# Fitting a helical minibinder to the RNase III domain

A phenylalanine sits in a target loop beside a stretch of largely hydrophobic helix surface edged with charged residues. This site belongs to the RNase III domain of Escherichia coli ribonuclease 3, an enzyme that cuts double-stranded RNA.

Target sequence: INRLQRKLGYTFNHQELLQQALTHRSASSKHNERLEFLGDSILSYVIANALYHRFPRVDEGDMSRMRATLVRGNTLAELAREFELGECLRLGPGELKSGGFRRESILADTVEALIGGVFLDSD

Starting binder sequence: NEIERRYRAAVRRAEELARRIKAKLRRRKEGLADEEDERELERFVSDFHIELIKGWFLRFRLRLMQ

The two are predicted to dock like this:
């Protein structure tokens, strides 16, 4: 956990938010899906804002394709692996047995949940 | 400090990636892009997103330090 916060470059004031962000629905009713929902919106804004300002002469079609790379590819899962999130996840027994800590969708969702968590914690 | 250096490095990498992305998009518009160009473009866009997200986390820490 302390290593994760060093890799992020952010230290949570409310450690319970960090724990919630790292918790898959298989492990607890207090899980990360609502944080993921919030984080998805924040991430969408961050990316859209950056594409708008940094690529002012790129048409909407190319902009849309560039944005789609975030959700279509394994971009968030790659970032999750760089943060080593898999070893920090809380998974229920069935999900753990099936290798959930390596599952790209779970890893990507966790990145978004962390974004939601940081947003709420940094206020 | 270390967090500020990391933030500025993420910003610089994103800027370099943006320049490389623009060059690839220009080649596509001119009909010069081949399959390797398209693969590199996808890699650059993915890395660009990664650097933006990394920078986003770091900037909250900078605010708390000031």
């Amino acid at each position: 956990i302390n290593r994760l916060q060093r890799k992020l470059g952010y230290t949570f004031n409310h450690q319970e938010l960090l724990q919630q962000a790292l918790t898959h629905r298989s492990a607890s009713s207090k899980h990360n899906e609502r944080l993921e929902f919030l984080g998805d919106s924040i991430l969408s804004y961050v990316i859209a804002n950056a594409l708008y300002h940094r690529f002012p002469r790129v048409d909407e079609g190319d902009m849309s394709r560039m944005r789609a790379t975030l959700v279509r590819g394994n971009t968030l899962a790659e970032l999750a692996r760089e943060f080593e999130l898999g070893e920090c996840l809380r998974l229920g027994p069935g999900e753990l047995k099936s290798g959930g800590f390596r599952r790209e969708s779970i890893l990507a969702d966790t990145v978004e949940a962390l974004i939601g968590g940081v947003f709420l914690d940094s206020d | 400090n270390e967090i500020e250096r990391r933030y500025r490095a993420a910003v610089r990498r994103a800027e370099e990636l943006a320049r490389r992305i623009k060059a690839k998009l220009r080649r596509r518009k001119e009909g010069l892009a081949d399959e390797e160009d398209e693969r590199e473009l996808e890699r650059f866009v993915s890395d660009f997103h990664i650097e933006l997200i990394k920078g986003w986390f770091l900037r909250f820490r900078l605010r708390l330090m000031q």

The 66-residue minibinder lays its helix 2 along the target's helices, while its helix 1 passes the loop phenylalanine, target F55. All structures and outcomes here come from computed predictions, not from measurements. Each round mutates the current lead, the best design so far, and is compared with it.

## The middle of helix 2

Problem: In round 1, how does L52V affect the starting binder?

Solution: It is predicted to bind slightly more tightly, and L52V is carried forward. Valine rests against target I47 and A50, as leucine does. Nearby, binder F48 gains contact with target A50, and binder E15 forms a salt bridge with target R54. The shorter side chain may give F48 room to settle.

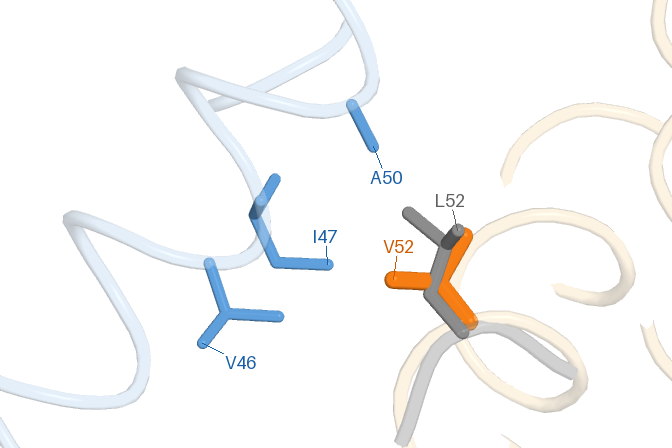
L52V beside target V46, I47 and A50, with the old side chain gray, the new one orange and target residues blue. These views use one predicted model apiece and draw its polar contacts as dashes; the text goes by what most predictions agree on, which may be fewer bonds.

Problem: Round 2 tries F48A. What happens?

Solution: Predicted binding is far weaker, and the current lead stands. Binder F48 nestles among target A50, L51, R54 and F55, whereas the alanine variant cannot be placed reliably on the target. A methyl group probably cannot fill the space the aromatic ring occupies.

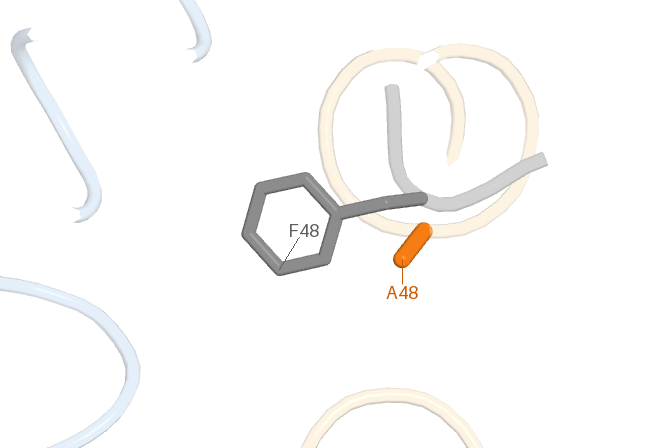
F48A, with the previous binder superimposed on the new pose.

## The target's G9 loop and neighboring helices

Problem: What does V11L/R61Q do in round 3?

Solution: The pair is expected to enhance affinity, and both mutations join the current lead. Binder position 11 only grazes target R54 with either residue. Binder R61 merely brushes target G9 and T11, but Q61 lies against G9 and Y10 and hydrogen-bonds to the T11 backbone. Binder L58 and L64 also gain contacts with this loop. A neutral amide suits exposed backbone, though neither mutation is tested alone.

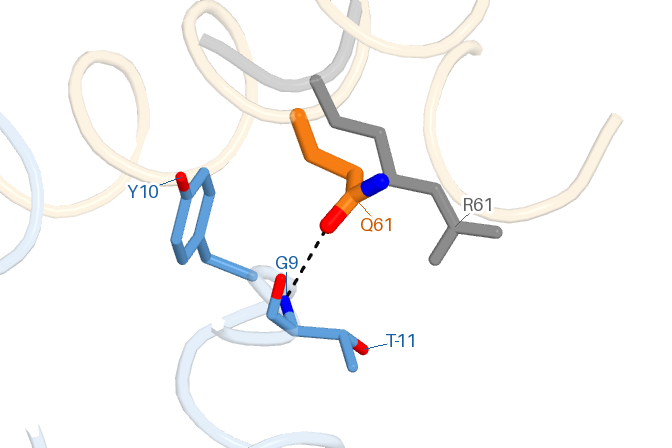
R61Q with target G9, Y10 and T11.

Problem: How does A14Q/L58P fare in round 4?

Solution: This variant is predicted to bind more weakly and is set aside. Binder Q14 adds a hydrogen bond to target R54, which alanine hardly reaches, but P58 gives up most of leucine's contact with target G9. Proline lacks a backbone NH and may distort helix 2, although this round cannot separate the two mutations.

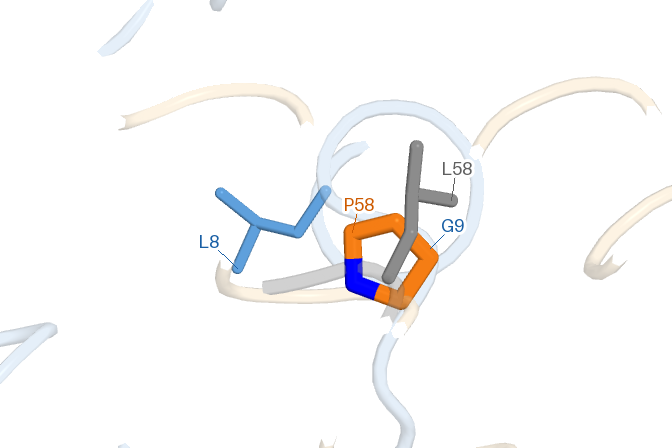
L58P with target L8 and G9.

Problem: Round 5 introduces E15D/K54L. What is the effect?

Solution: Predicted binding is slightly weaker, so neither is kept. Binder D15 forms a salt bridge with target R54, which E15 only skims in the current lead. Binder L54 retains lysine's contact with target L79 and adds F83, but loses the salt bridge to E82. The extra hydrophobic contact may not repay the lost charge pair.

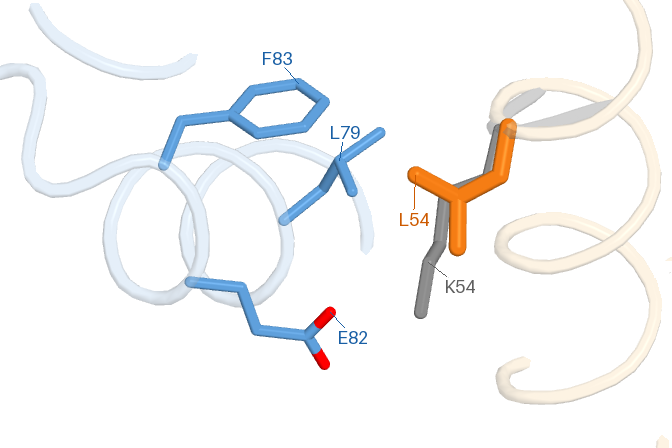
K54L with target L79, E82 and F83.

Problem: What follows from F48E/Q61S in round 6?

Solution: By the model, the variant is far less likely to bind, and it is dropped. No dependable pose emerges, so new contacts cannot be read. Serine may fall short of the target loop that binder Q61 touches, while glutamate brings a charge to the largely nonpolar patch around target L51 and F55. Given round 2, losing the binder's F48 ring could be enough.

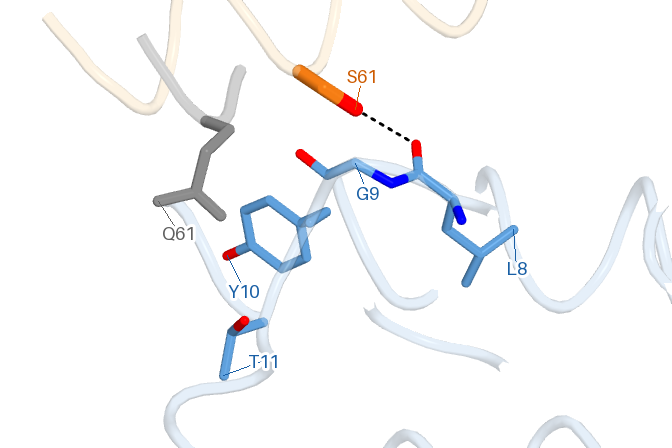
Q61S with target L8, G9, Y10 and T11.

## The hydrophobic floor and the R54 rim

Problem: Round 7 tests L25N/W56M. How does it compare?

Solution: Predicted binding is about the same, and the current lead stays. Binder N25 trades leucine's contacts with target V58 and M66 for a hydrogen bond to R65. Binder M56 keeps target V46 and I115 but loses tryptophan's reach to I42 and V118. A flexible hydrophobic side chain may suffice here, or the two mutations may offset each other.

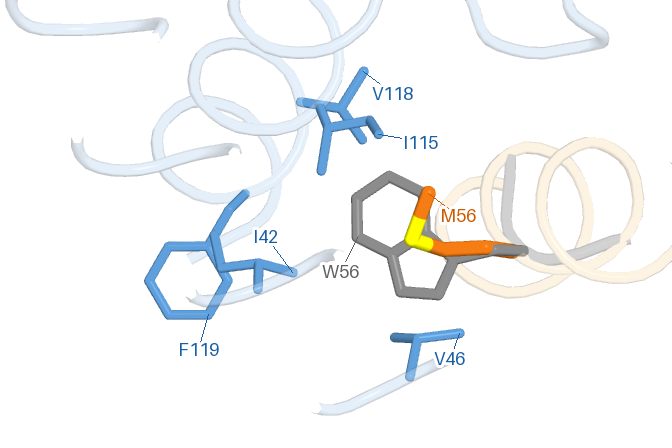
W56M among target I42, V46, I115, V118 and F119.

Problem: What does E15D do alone in round 8?

Solution: Expected affinity hardly moves, and the mutation is not adopted. A glancing contact with target R54 again becomes a salt bridge, perhaps worth little because water competes for the charges. This points to K54L as the likelier source of the slight loss in round 5.

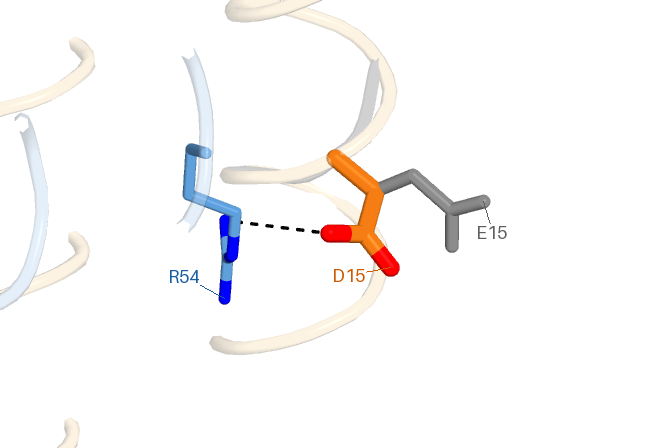
E15D beside target R54.

Problem: And A14Q alone, in round 9?

Solution: The variant is predicted to bind about as tightly as the current lead, which remains. Here glutamine, like alanine, only grazes target R54, without the hydrogen bond seen in round 4. Since A14Q appears neutral, L58P probably explains that round's decline.

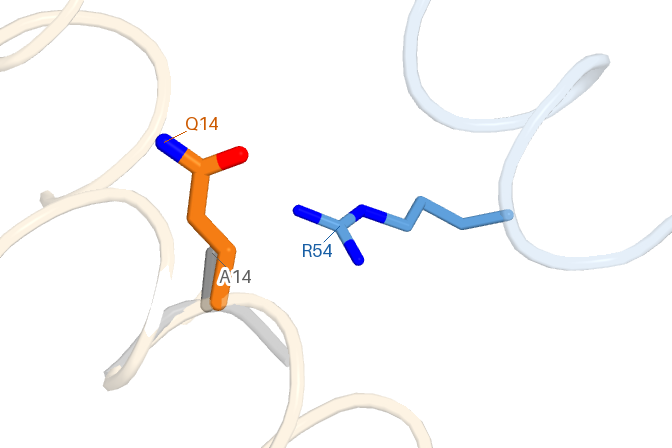
A14Q beside target R54.

## The loops flanking the site

Problem: Round 10 makes R6K/K22W. What results?

Solution: Predicted binding is essentially unchanged, and neither mutation is retained. Binder K6 loses arginine's hydrogen bonds to the backbone of target R6 and K7. Binder W22 leans on target R57 and V58, replacing lysine's contact with F55 and its hydrogen bond to the R54 backbone. These helix 1 hydrogen bonds seem replaceable, at least in this combination.

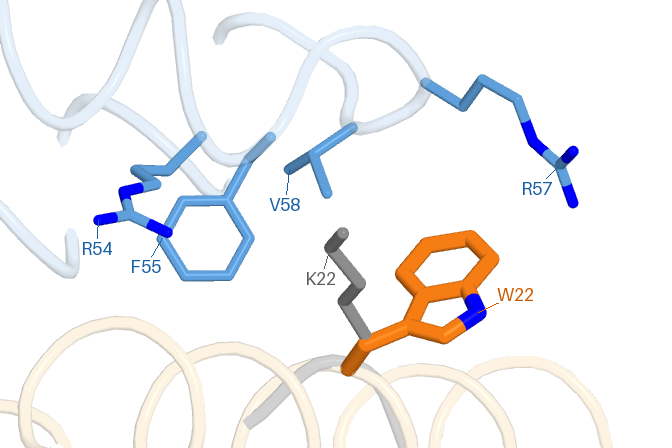
K22W with target R54, F55, R57 and V58.

Problem: How does the binder respond to A23G/L58A in round 11?

Solution: The pair is expected to reduce affinity greatly and is discarded. Binder position 23 has no stable target contact before or after, while A58 scarcely reaches target G9, where leucine rests. Binder I50 also shifts from target T75 to E78. These small changes do not explain so large a drop. Glycine may destabilize helix 1 while alanine loosens the packing, but their shares are unknown.

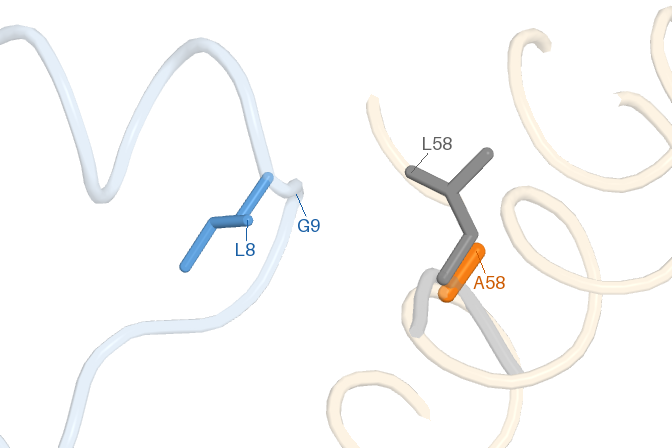
L58A with target L8 and G9.

## Around target M66

Problem: What is the outcome of H49I in round 12?

Solution: By the model, binding is about as likely as before, so the current lead keeps histidine. Isoleucine preserves contacts with target I47 and L70, loses L51 and the hydrogen bond to the M66 backbone, and picks up T69 and T75. Added packing may compensate for the missing polar bond.

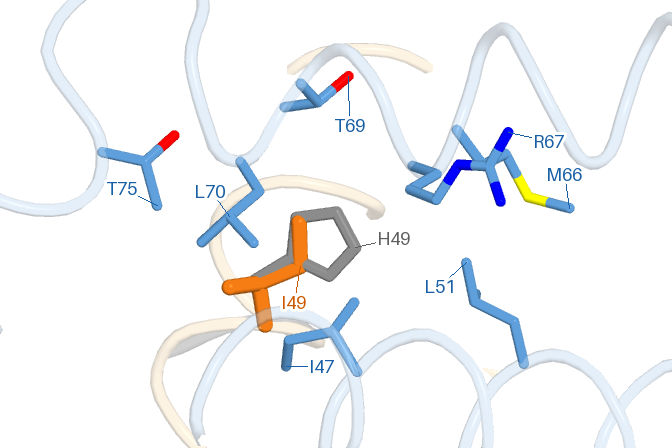
H49I among target I47, L51, M66, T69, L70 and T75.

Problem: Round 13 tries I21E. How does it fare?

Solution: It is predicted to bind more weakly and is not kept. Glutamate still touches target F55, as isoleucine does, and also reaches M66, but binder L25 loses its hold on target V58 and M66. A carboxylate probably pays to shed water in this nonpolar patch, and it may displace its neighbor.

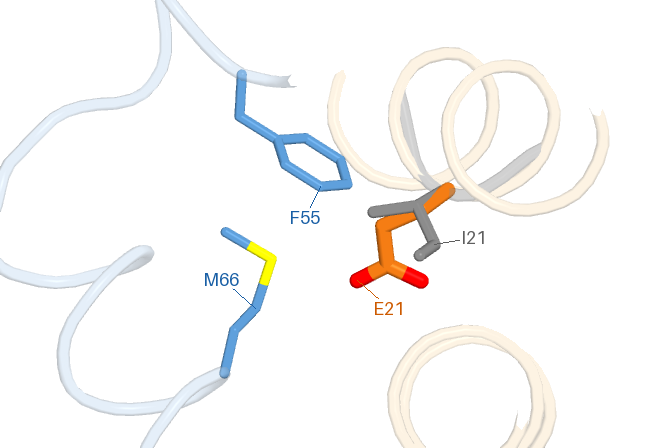
I21E with target F55 and M66.

## The edges of the interface, at target Y10 and F55

Problem: What does E42L/Q61S do in round 14?

Solution: Predicted binding is weaker, leaving the current lead in place. Binder position 42 only brushes target T69 with either side chain. Binder S61 hydrogen-bonds to the target G9 backbone but lacks glutamine's packing and its bond to T11. Binder L58 and L64 lose their contacts with this loop too. The contacts suggest serine is too short, though Q61S is never isolated.

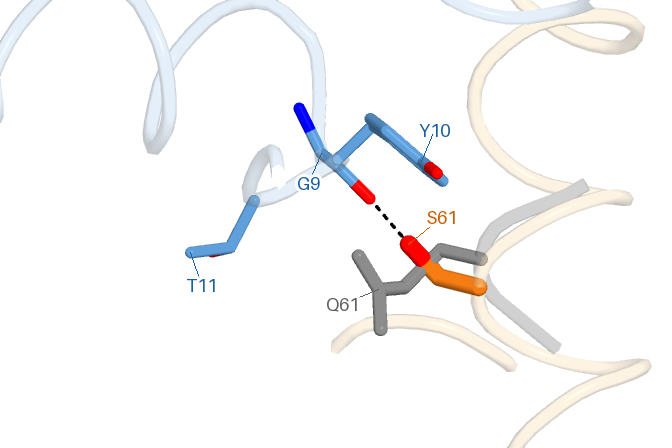
Q61S with target G9, Y10 and T11.

Problem: Round 15 pairs R6E/F60N. What changes?

Solution: Expected affinity stays about level, and the pair is not carried forward. Binder E6 loses arginine's hydrogen bonds and makes no lasting target contact. Binder N60 still meets target Y10 and V118, and it hydrogen-bonds to S122 where phenylalanine simply lies against it. Neither original side chain appears essential.

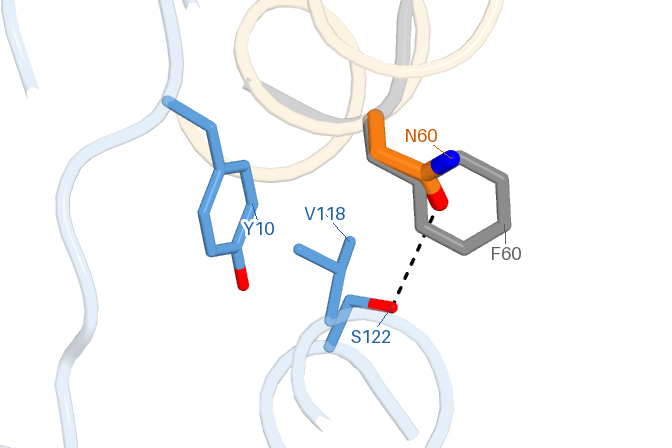
F60N with target Y10, V118 and S122.

Problem: How does K22Y compare in round 16?

Solution: Predicted binding is similar, so lysine stays. Tyrosine keeps contact with target F55 and adds V58, but forfeits the hydrogen bond to the R54 backbone. As in round 10, an aromatic ring at binder position 22 seems to exchange one modest interaction for another.

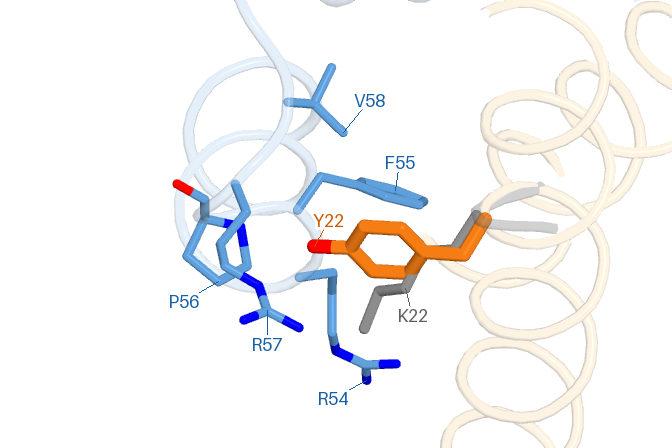
K22Y with target R54, F55, P56, R57 and V58.

Problem: Round 17 tests F60T. What is its effect?

Solution: The mutation is expected to enhance affinity slightly, and it enters the current lead. Threonine keeps phenylalanine's contacts with target Y10 and V118 and lets go of S122. No new contact explains the gain. A compact, partly polar residue may suit this edge, consistent with the tolerance of asparagine in round 15.

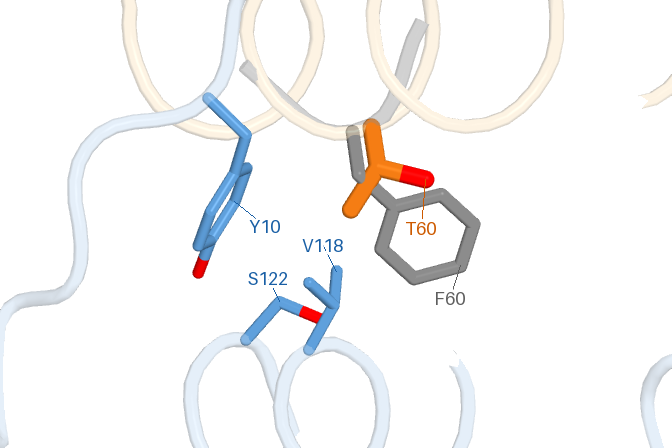
F60T with target Y10, V118 and S122.

## The whole interface

The best design overall carries V11L/L52V/F60T/R61Q. It is predicted to bind far more tightly than the starting binder, and its interface is modelled with confidence.

Final binder sequence: NEIERRYRAALRRAEELARRIKAKLRRRKEGLADEEDERELERFVSDFHIEVIKGWFLRTQLRLMQ

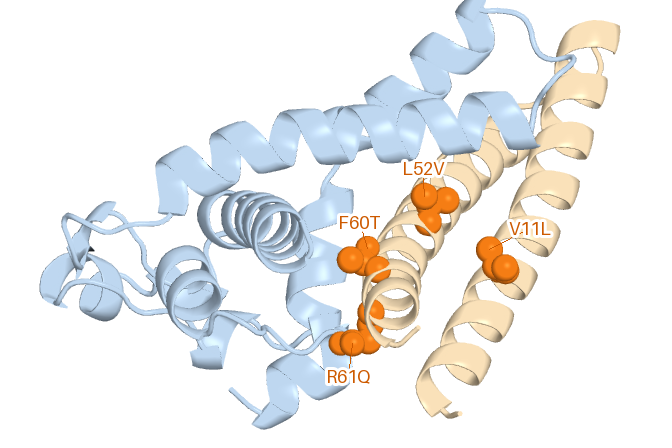
The final complex, with the target pale blue, the binder pale orange and the side chains that differ from the start as orange spheres.

The predictions favor a hydrophobic face on binder helix 2, with the large F48 ring beside target L51 and F55 and a compact valine at position 52. Binder I50, I53 and F57 cover more of the target's nonpolar surface, though they are untested. Position 49 accepts histidine or isoleucine, and position 56 accepts tryptophan or, alongside L25N, methionine. On helix 1, hydrophobic I21 is preferred to glutamate next to target F55.

Along the target's G9 to T11 loop, the favored binder residues are leucine at 58, threonine at 60 and glutamine at 61, whose amide reaches the backbone. Binder K54, opposite target E82, appears mildly helpful. The evidence for positions 54, 58 and 61 comes from paired mutations. Binder positions 6, 14, 15 and 22 tolerate the substitutions tried, and an extra salt bridge at the rim brings no clear predicted benefit.

The predictions argue against replacing binder F48 with a small or charged residue and against an acid at position 21. Less directly, they disfavor shortening L58 or Q61 and placing proline or glycine within the binder's helices.